# Recognition of an addiction module antitoxin by an antibody Fv

The target was an addiction module antitoxin from Bacillota: MKMKYRIEYEKSCVKYLKKLDKNTQIRIINAINQLPFGDIKRLQGSTEDYRLRVGQYRVIFSRYEEELLVKIIQISPRGQIYK

The starting template comprised heavy (HC) and light (LC) variable domains, each numbered sequentially: VH: QVQLQESGPGLVKPSQTLSLTCSFSGFSLDDELYAIGWIRQPSGKGLEWLAHIDDDDDKLYNPSLKSRLTISKDTSKNQVSLKITSVTAADTAVYFCARFYILYLYFDSWGQGTLVTVSS VL: DIQMTQSTSSLSASVGDRVTITCRASQSIGRNLNWYQQKPGKAVKLLIYWASNLQSGVPSRFSGSGSGTDYTLTISSLQQEDFATYFCQQQYIVSPTFGQGTKLEIK

Structure prediction before any mutation:
Amino acid sequence: MKMKYRIEYEKSCVKYLKKLDKNTQIRIINAINQLPFGDIKRLQGSTEDYRLRVGQYRVIFSRYEEELLVKIIQISPRGQIYK
Amino acid sequence: QVQLQESGPGLVKPSQTLSLTCSFSGFSLDDELYAIGWIRQPSGKGLEWLAHIDDDDDKLYNPSLKSRLTISKDTSKNQVSLKITSVTAADTAVYFCARFYILYLYFDSWGQGTLVTVSS
Amino acid sequence: DIQMTQSTSSLSASVGDRVTITCRASQSIGRNLNWYQQKPGKAVKLLIYWASNLQSGVPSRFSGSGSGTDYTLTISSLQQEDFATYFCQQQYIVSPTFGQGTKLEIK
């Protein structure tokens, strides 16, 4: 069994999640709990920063291999502003 | 140390309102990570989730019972209350309160439960 | 609405046995499956979360596996203190639901 990553959240991410409808909140939490697997892409110019896609949402996270740590930095919608 | 304790009336007559209180310590509902939920267990049966409430006063109810349930909190007293109206014998159960952790979606600390019997 | 089914309501085993308890979801729930232990007169205890993660303070003889719709809780070498009722629980959707429970009796 592959070792489990510890997941930590910036406080602003927790606040953001709590304002979403419950179905969306649960979908994003489930996708985060599967990290480092999922629809991820490493951010240009970074060694530890990644983007996870969850539907219309993007999750920015940092991955620290030696600590087995994933830190959730930002959660934001994509295209939500135009609707 | 996290602790939760239920208190209730023990015996309630049919058609009355059942009132339950969960008193907790070792954490605060001001912590955005937790909610308090109510789960019940009729004798010899499984667990049925009833409701939970978080720090933002966001309330969720079991849809099959929603019309009869009211959950509320008093953060200054570290208490959460549940009311169930119009009780029948089907509401006889052990009632638990439990702490829900929103980031892993589990109930990580439970009270020992309190028995409520609905009988004439 | 997601139903959780524990097809075995009761089973008996001896100390030292390997015991497997199963749980099935009415639809795919990924790995969003938790296991709880209920002993008479005691608070319910979280054992396993996210299908296979052992909660802190839970003995290593407990393990969980599965994904999708079929899940198992395994006790590798049954101890006298393990007689209890075991419940699975999902939170893949907003309303958590529990299995009916499996009562483990020690011979």

Every structure, gain, loss and neutral effect described here was computed rather than measured.

## 1. HC E32→W and HC L105→F

HC E32 lay against target K15 and K18, and HC L105 against target I26 and I29. The pair was predicted to be harmless. HC W32 met target K11 and V14 and made a backbone hydrogen bond to K18, while HC F105 kept leucine's hydrophobic partners. Light-chain contacts with target Q34 and K22 were lost, perhaps offsetting any gain. The template was retained.

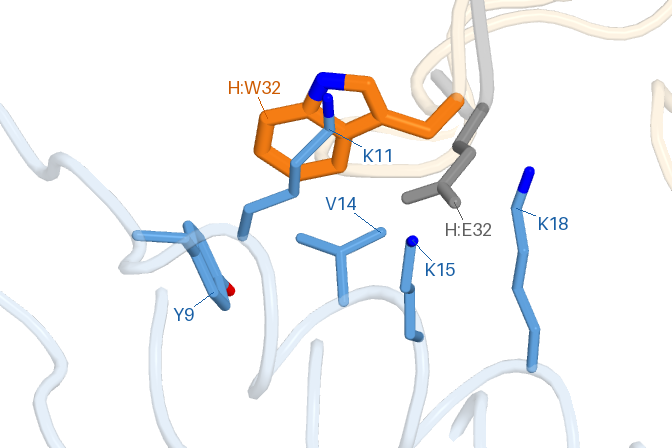
HC E32→W near target K11, V14, K15 and K18, with the old side chain gray, the new orange and target residues blue. Each close-up shows one of several predicted models, with close polar atoms joined by dashes; the discussion ignores those that don't recur across predictions.

## 2. HC L105→V and LC Y92→Q

HC L105 covered target I26 and I29, while LC Y92 grazed I26 and N30. Predicted affinity fell sharply, and no reliable binding arrangement emerged. Both mutations removed nonpolar surface, which may have left this helical patch poorly covered.

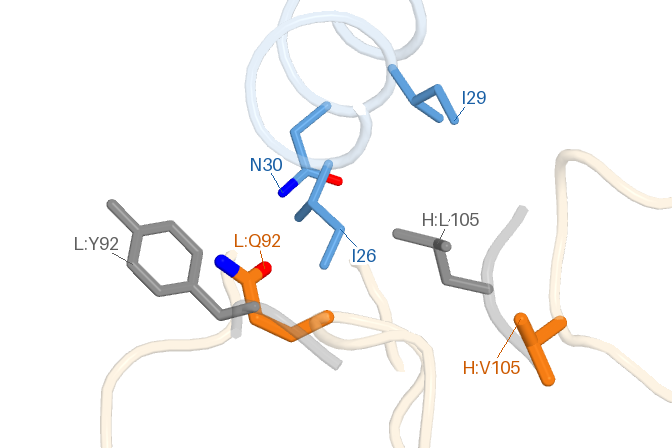
HC L105→V and LC Y92→Q beside target I26, I29 and N30.

## 3. HC E32→P and LC P96→F

HC E32 contacted target K15 and K18; LC P96 had no consistent partner. The mutations were predicted to be harmful. The mutant could not be placed confidently, so contacts offered no explanation, although adding or removing proline can reshape a loop.

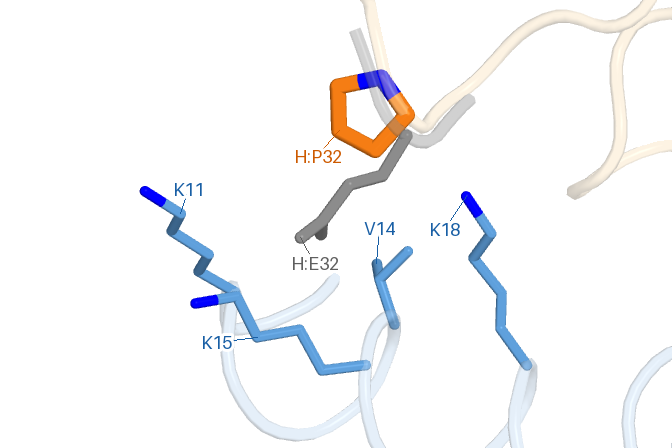
HC E32→P near target K11, V14, K15 and K18.

## 4. HC Y104→Q and HC L105→W

In CDR-H3, HC Y104 rested on target N33, and HC L105 on target I26 and I29. Their replacement was predicted to destabilize the complex, whose geometry became uncertain. Tryptophan may have overfilled a site that accepted phenylalanine, or the neighboring tyrosine's loss may have mattered.

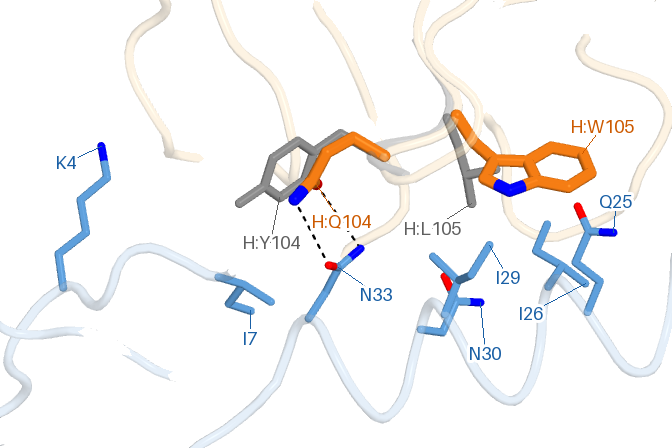
HC Y104→Q and HC L105→W near target I26, I29, N30 and N33.

## 5. HC L33→F and LC V94→N

HC L33 touched target V14, and LC V94 touched target K22, N23 and I26. Predicted affinity was essentially unchanged, and the template stood. HC F33 reached target K18 as well as V14, whereas LC N94 only brushed N23 and I26. New contacts from LC Q91 may have balanced the lost salt bridge between HC D54 and target K18.

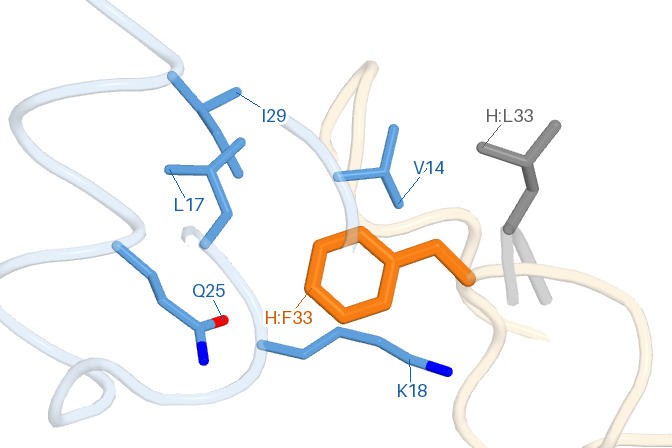
HC L33→F beside target V14, L17 and K18.

## 6. HC E32→D and HC L60→K

HC E32 adjoined target K15 and K18, and HC L60 adjoined target K22. The combination was predicted to be very harmful, leaving no dependable model of the complex. Repulsion between the new lysine and target K22 was plausible, but the shortened acid could also have contributed.

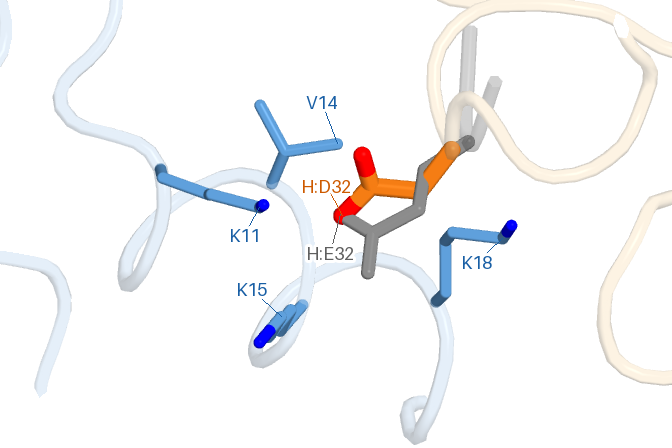
HC E32→D near target K11, V14, K15 and K18.

## 7. LC V94→L

LC V94, in CDR-L3, sat against helical target residues K22, N23 and I26. Predicted affinity rose, and this mutant became the template. Leucine's packing centered on target K22, and LC Q91 gained a backbone hydrogen bond to target N30. The longer hydrophobic side chain may have seated the loop more favorably.

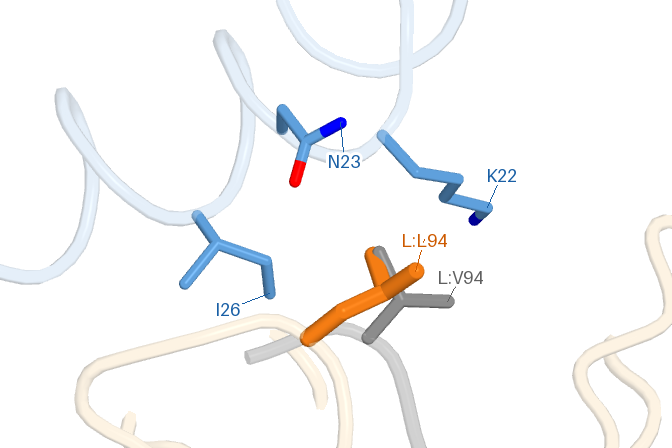
LC V94→L beside target K22, N23 and I26.

## 8. LC Y92→G

LC Y92 now made a backbone hydrogen bond to target N30. Glycine was predicted to destabilize the complex severely, and the contacts could not be assigned. Since glycine retains the backbone groups, the likely cause was added flexibility or lost support from the ring.

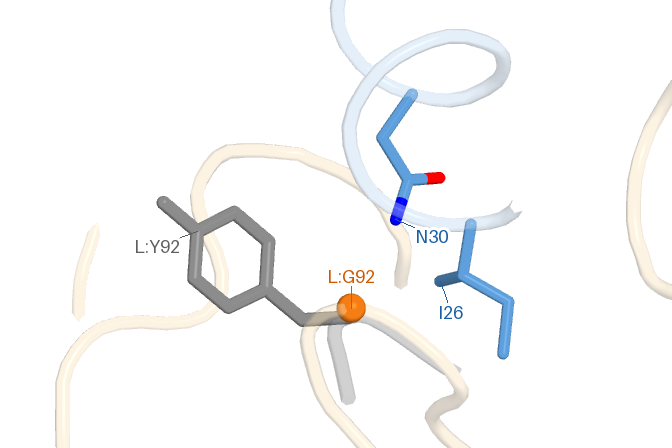
LC Y92→G near target I26 and N30.

## 9. HC E32→P and LC Q91→T

HC E32 and LC Q91 made backbone hydrogen bonds to target K18 and N30, respectively. A large fall in predicted affinity followed, with no trustworthy placement of the Fv. Proline and β-branched threonine both restrict backbone geometry, so either might have disrupted those bonds.

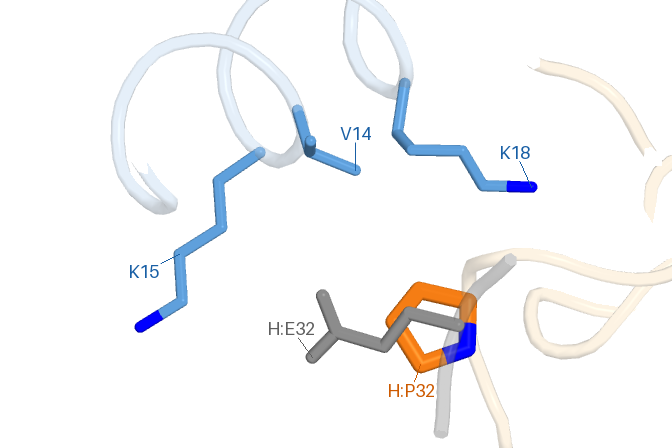
HC E32→P beside target V14, K15 and K18.

## 10. HC L103→S and LC W50→K

HC L103 leaned on target Y9 and made a backbone hydrogen bond to N33; LC W50 spanned target N30, N33 and Q34. These mutations were predicted to be strongly harmful. The binding mode was unresolved, possibly because broad nonpolar surfaces had given way to polar and charged groups.

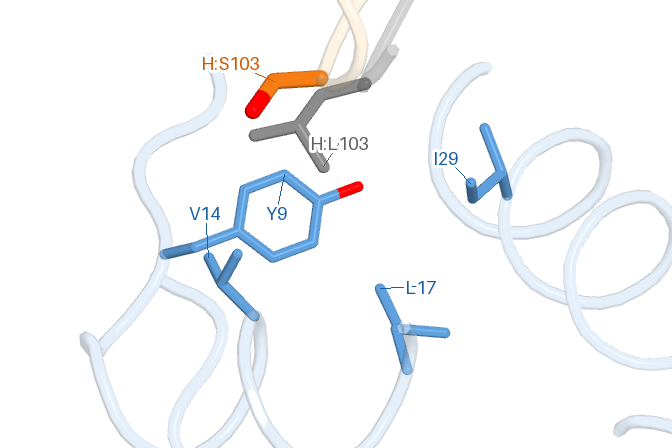
HC L103→S, superimposed on the template's pose, near target Y9, V14, L17 and I29.

## 11. LC Q91→S

LC Q91 engaged target N30 through a backbone hydrogen bond. With serine alone, predicted affinity fell steeply, and no convincing complex was obtained. The glutamine side chain probably helped hold CDR-L3 in its binding shape.

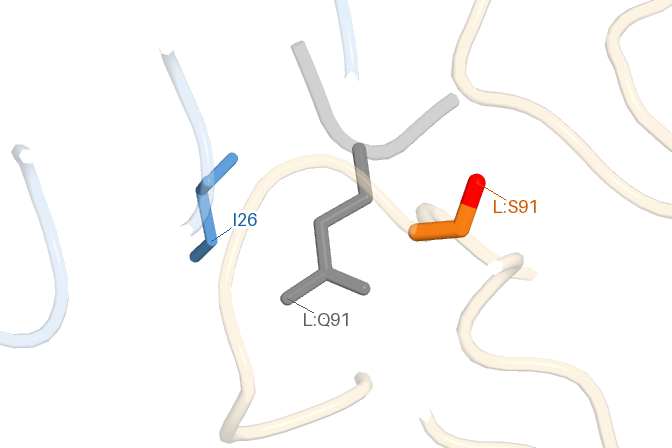
LC Q91→S near target I26.

## 12. HC Y104→R and LC R31→Y

HC Y104 lay on target N33, while LC R31 scarcely reached target Q34. The pair was predicted to be helpful, and both entered the template. HC R104 hydrogen-bonded to target N33. LC Y31 nestled against target K2, Q34 and F37, adding a backbone hydrogen bond to Q34. The polar bonds, the wider aromatic packing or both could explain the gain.

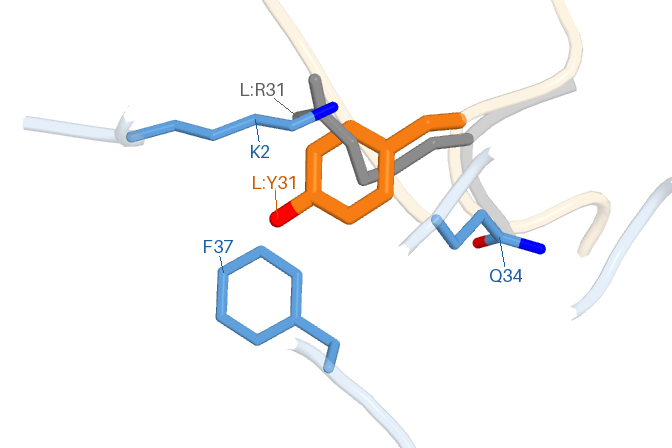
LC R31→Y beside target K2, Q34 and F37.

## 13. HC E32→Y and HC L103→Y

HC E32 contacted target V14 and K18, and HC L103 contacted target Y9 and N33. Predicted affinity fell. HC Y103 additionally reached target V14, L17 and I29, but target K18 lost its backbone hydrogen bond with HC position 32 and its salt bridge with HC D55. Extra packing apparently did not repay the polar losses.

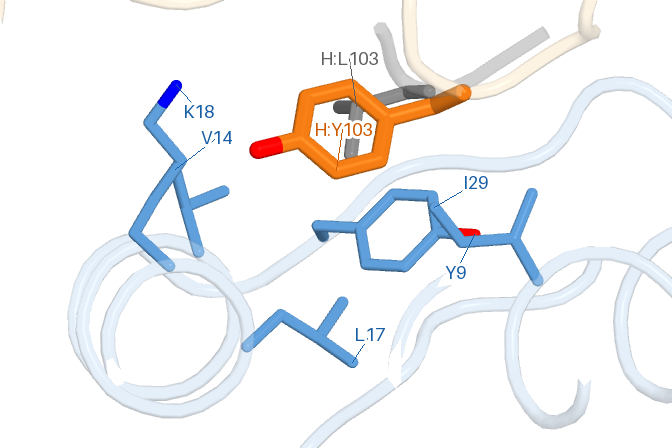
HC L103→Y among target Y9, V14, L17, K18 and I29.

## 14. HC D54→M and LC W50→T

HC D54 formed a salt bridge with target K18, and LC W50 covered target N30, N33 and Q34. The mutations were predicted to destabilize the complex greatly. Methionine found no steady partner, threonine kept only target N33, and LC Y31 lost its hydrogen bond to target Q34. Lost charge pairing and reduced aromatic coverage were both plausible causes.

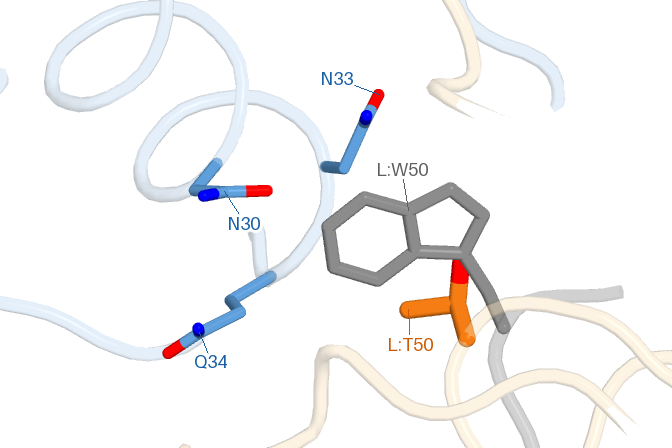
LC W50→T beside target N30, N33 and Q34.

## 15. HC A35→E and HC L60→V

Neither HC A35 nor HC L60 consistently touched the target in this template. Together, the mutations were predicted to stabilize the complex, and they were carried forward. HC E35 formed a salt bridge with target K22 as HC D58 lost its own, and HC V60 packed against the same lysine. HC L105 also reached target N30. The pair may have accommodated the lysine's charged tip and aliphatic stem better.

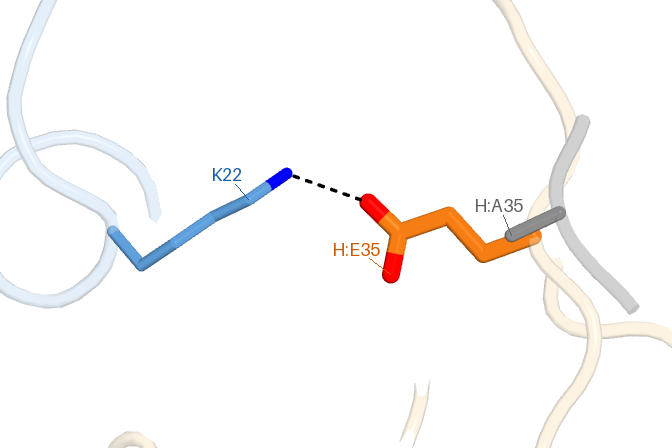
HC A35→E near target K22.

## 16. LC N53→V and LC I93→T

LC N53 skimmed target M3 and K4, and LC I93 skimmed target I26. This pairing was predicted to be harmful. LC V53 packed against target K4, while LC T93 remained peripheral. Elsewhere, HC R104 lost its hydrogen bond to target N33 and LC Y31 left target F37, suggesting an indirect penalty.

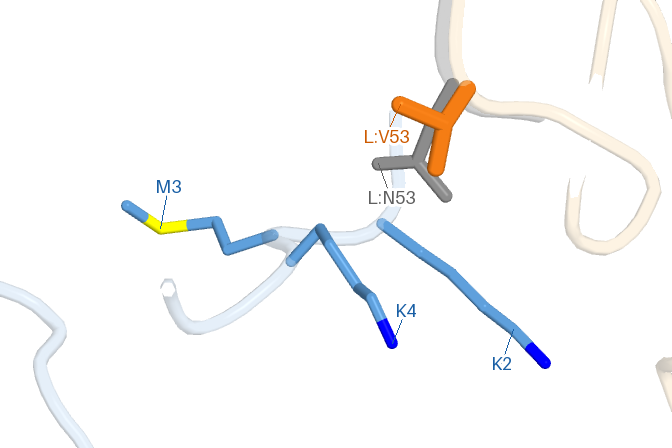
LC N53→V beside target K2, M3 and K4.

## 17. HC R104→E and LC Q91→S

HC R104 hydrogen-bonded to target N33 and the Y5 backbone; LC Q91 had its backbone bond to target N30. The mutant's predicted affinity fell. HC E104 gained a salt bridge with target K4, but the earlier hydrogen bonds vanished. Because serine alone had been unfavorable, the charge reversal could not be blamed separately.

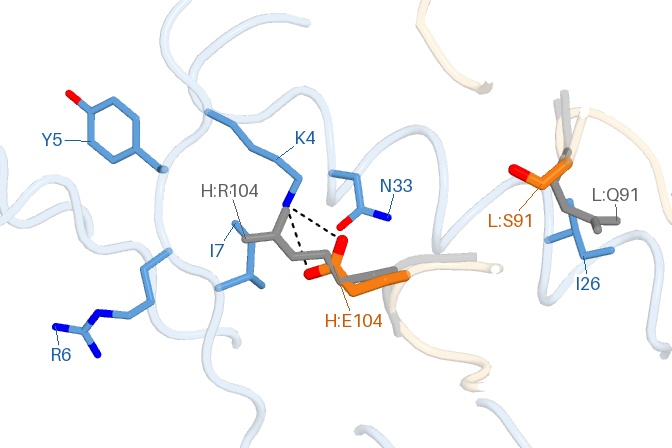
HC R104→E and LC Q91→S near target K4, Y5, I26 and N33.

## 18. HC D56→N and LC Q91→T

HC D56 lay at the edge of target K18, and LC Q91 bonded to target N30. The mutations were predicted to destabilize the complex. HC N56 stayed marginal, while target N30 lost that backbone bond and its packing with HC L105 and LC W50. Disruption around N30 seemed the likelier cause, though neither mutation was tested alone.

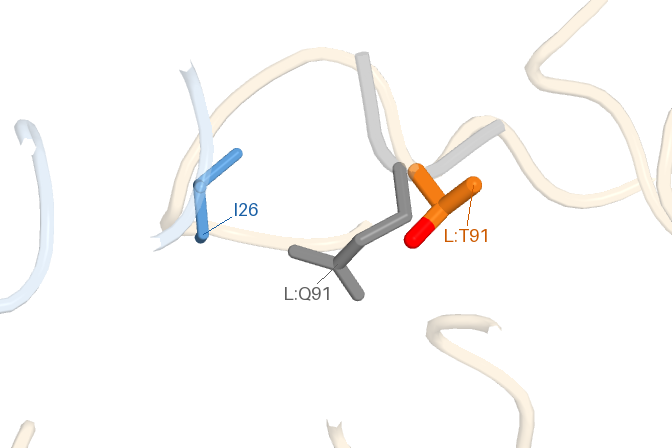
LC Q91→T near target I26.

## The resulting design and the target's preferences

Mutant 15 was the best overall, with predicted affinity far above the start. It carried HC A35→E, L60→V and Y104→R, and LC R31→Y and V94→L, in a confidently modelled interface.

Its sequence was: VH: QVQLQESGPGLVKPSQTLSLTCSFSGFSLDDELYEIGWIRQPSGKGLEWLAHIDDDDDKVYNPSLKSRLTISKDTSKNQVSLKITSVTAADTAVYFCARFYILRLYFDSWGQGTLVTVSS VL: DIQMTQSTSSLSASVGDRVTITCRASQSIGYNLNWYQQKPGKAVKLLIYWASNLQSGVPSRFSGSGSGTDYTLTISSLQQEDFATYFCQQQYILSPTFGQGTKLEIK

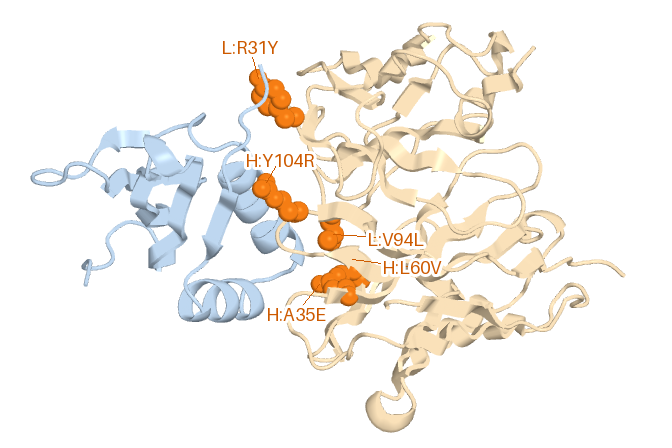
The final complex, with the target pale blue, the Fv pale orange and side chains differing from the start as orange spheres.

The predictions favored acids at HC 32, 35, 54 and 55 around target K18 and K22, with aliphatic HC V60 and LC L94 flanking K22. They favored leucines at HC 103 and 105 against target Y9 and I29, and aromatic LC Y31 and W50 over the surface from target N30 to F37. Hydrogen bonds completed the site: HC R104 reached target Y5 and N33, while LC N32, Q91 and Y92 converged on target N30.

The clearest predicted liability was shrinking LC Q91 or Y92, even though their hydrogen bonds involved backbone. Paired mutations also argued, less specifically, against proline at HC 32, lysine beside target K22, and removing HC D54 or LC W50. Added packing was not favored when established polar bonds were lost with it.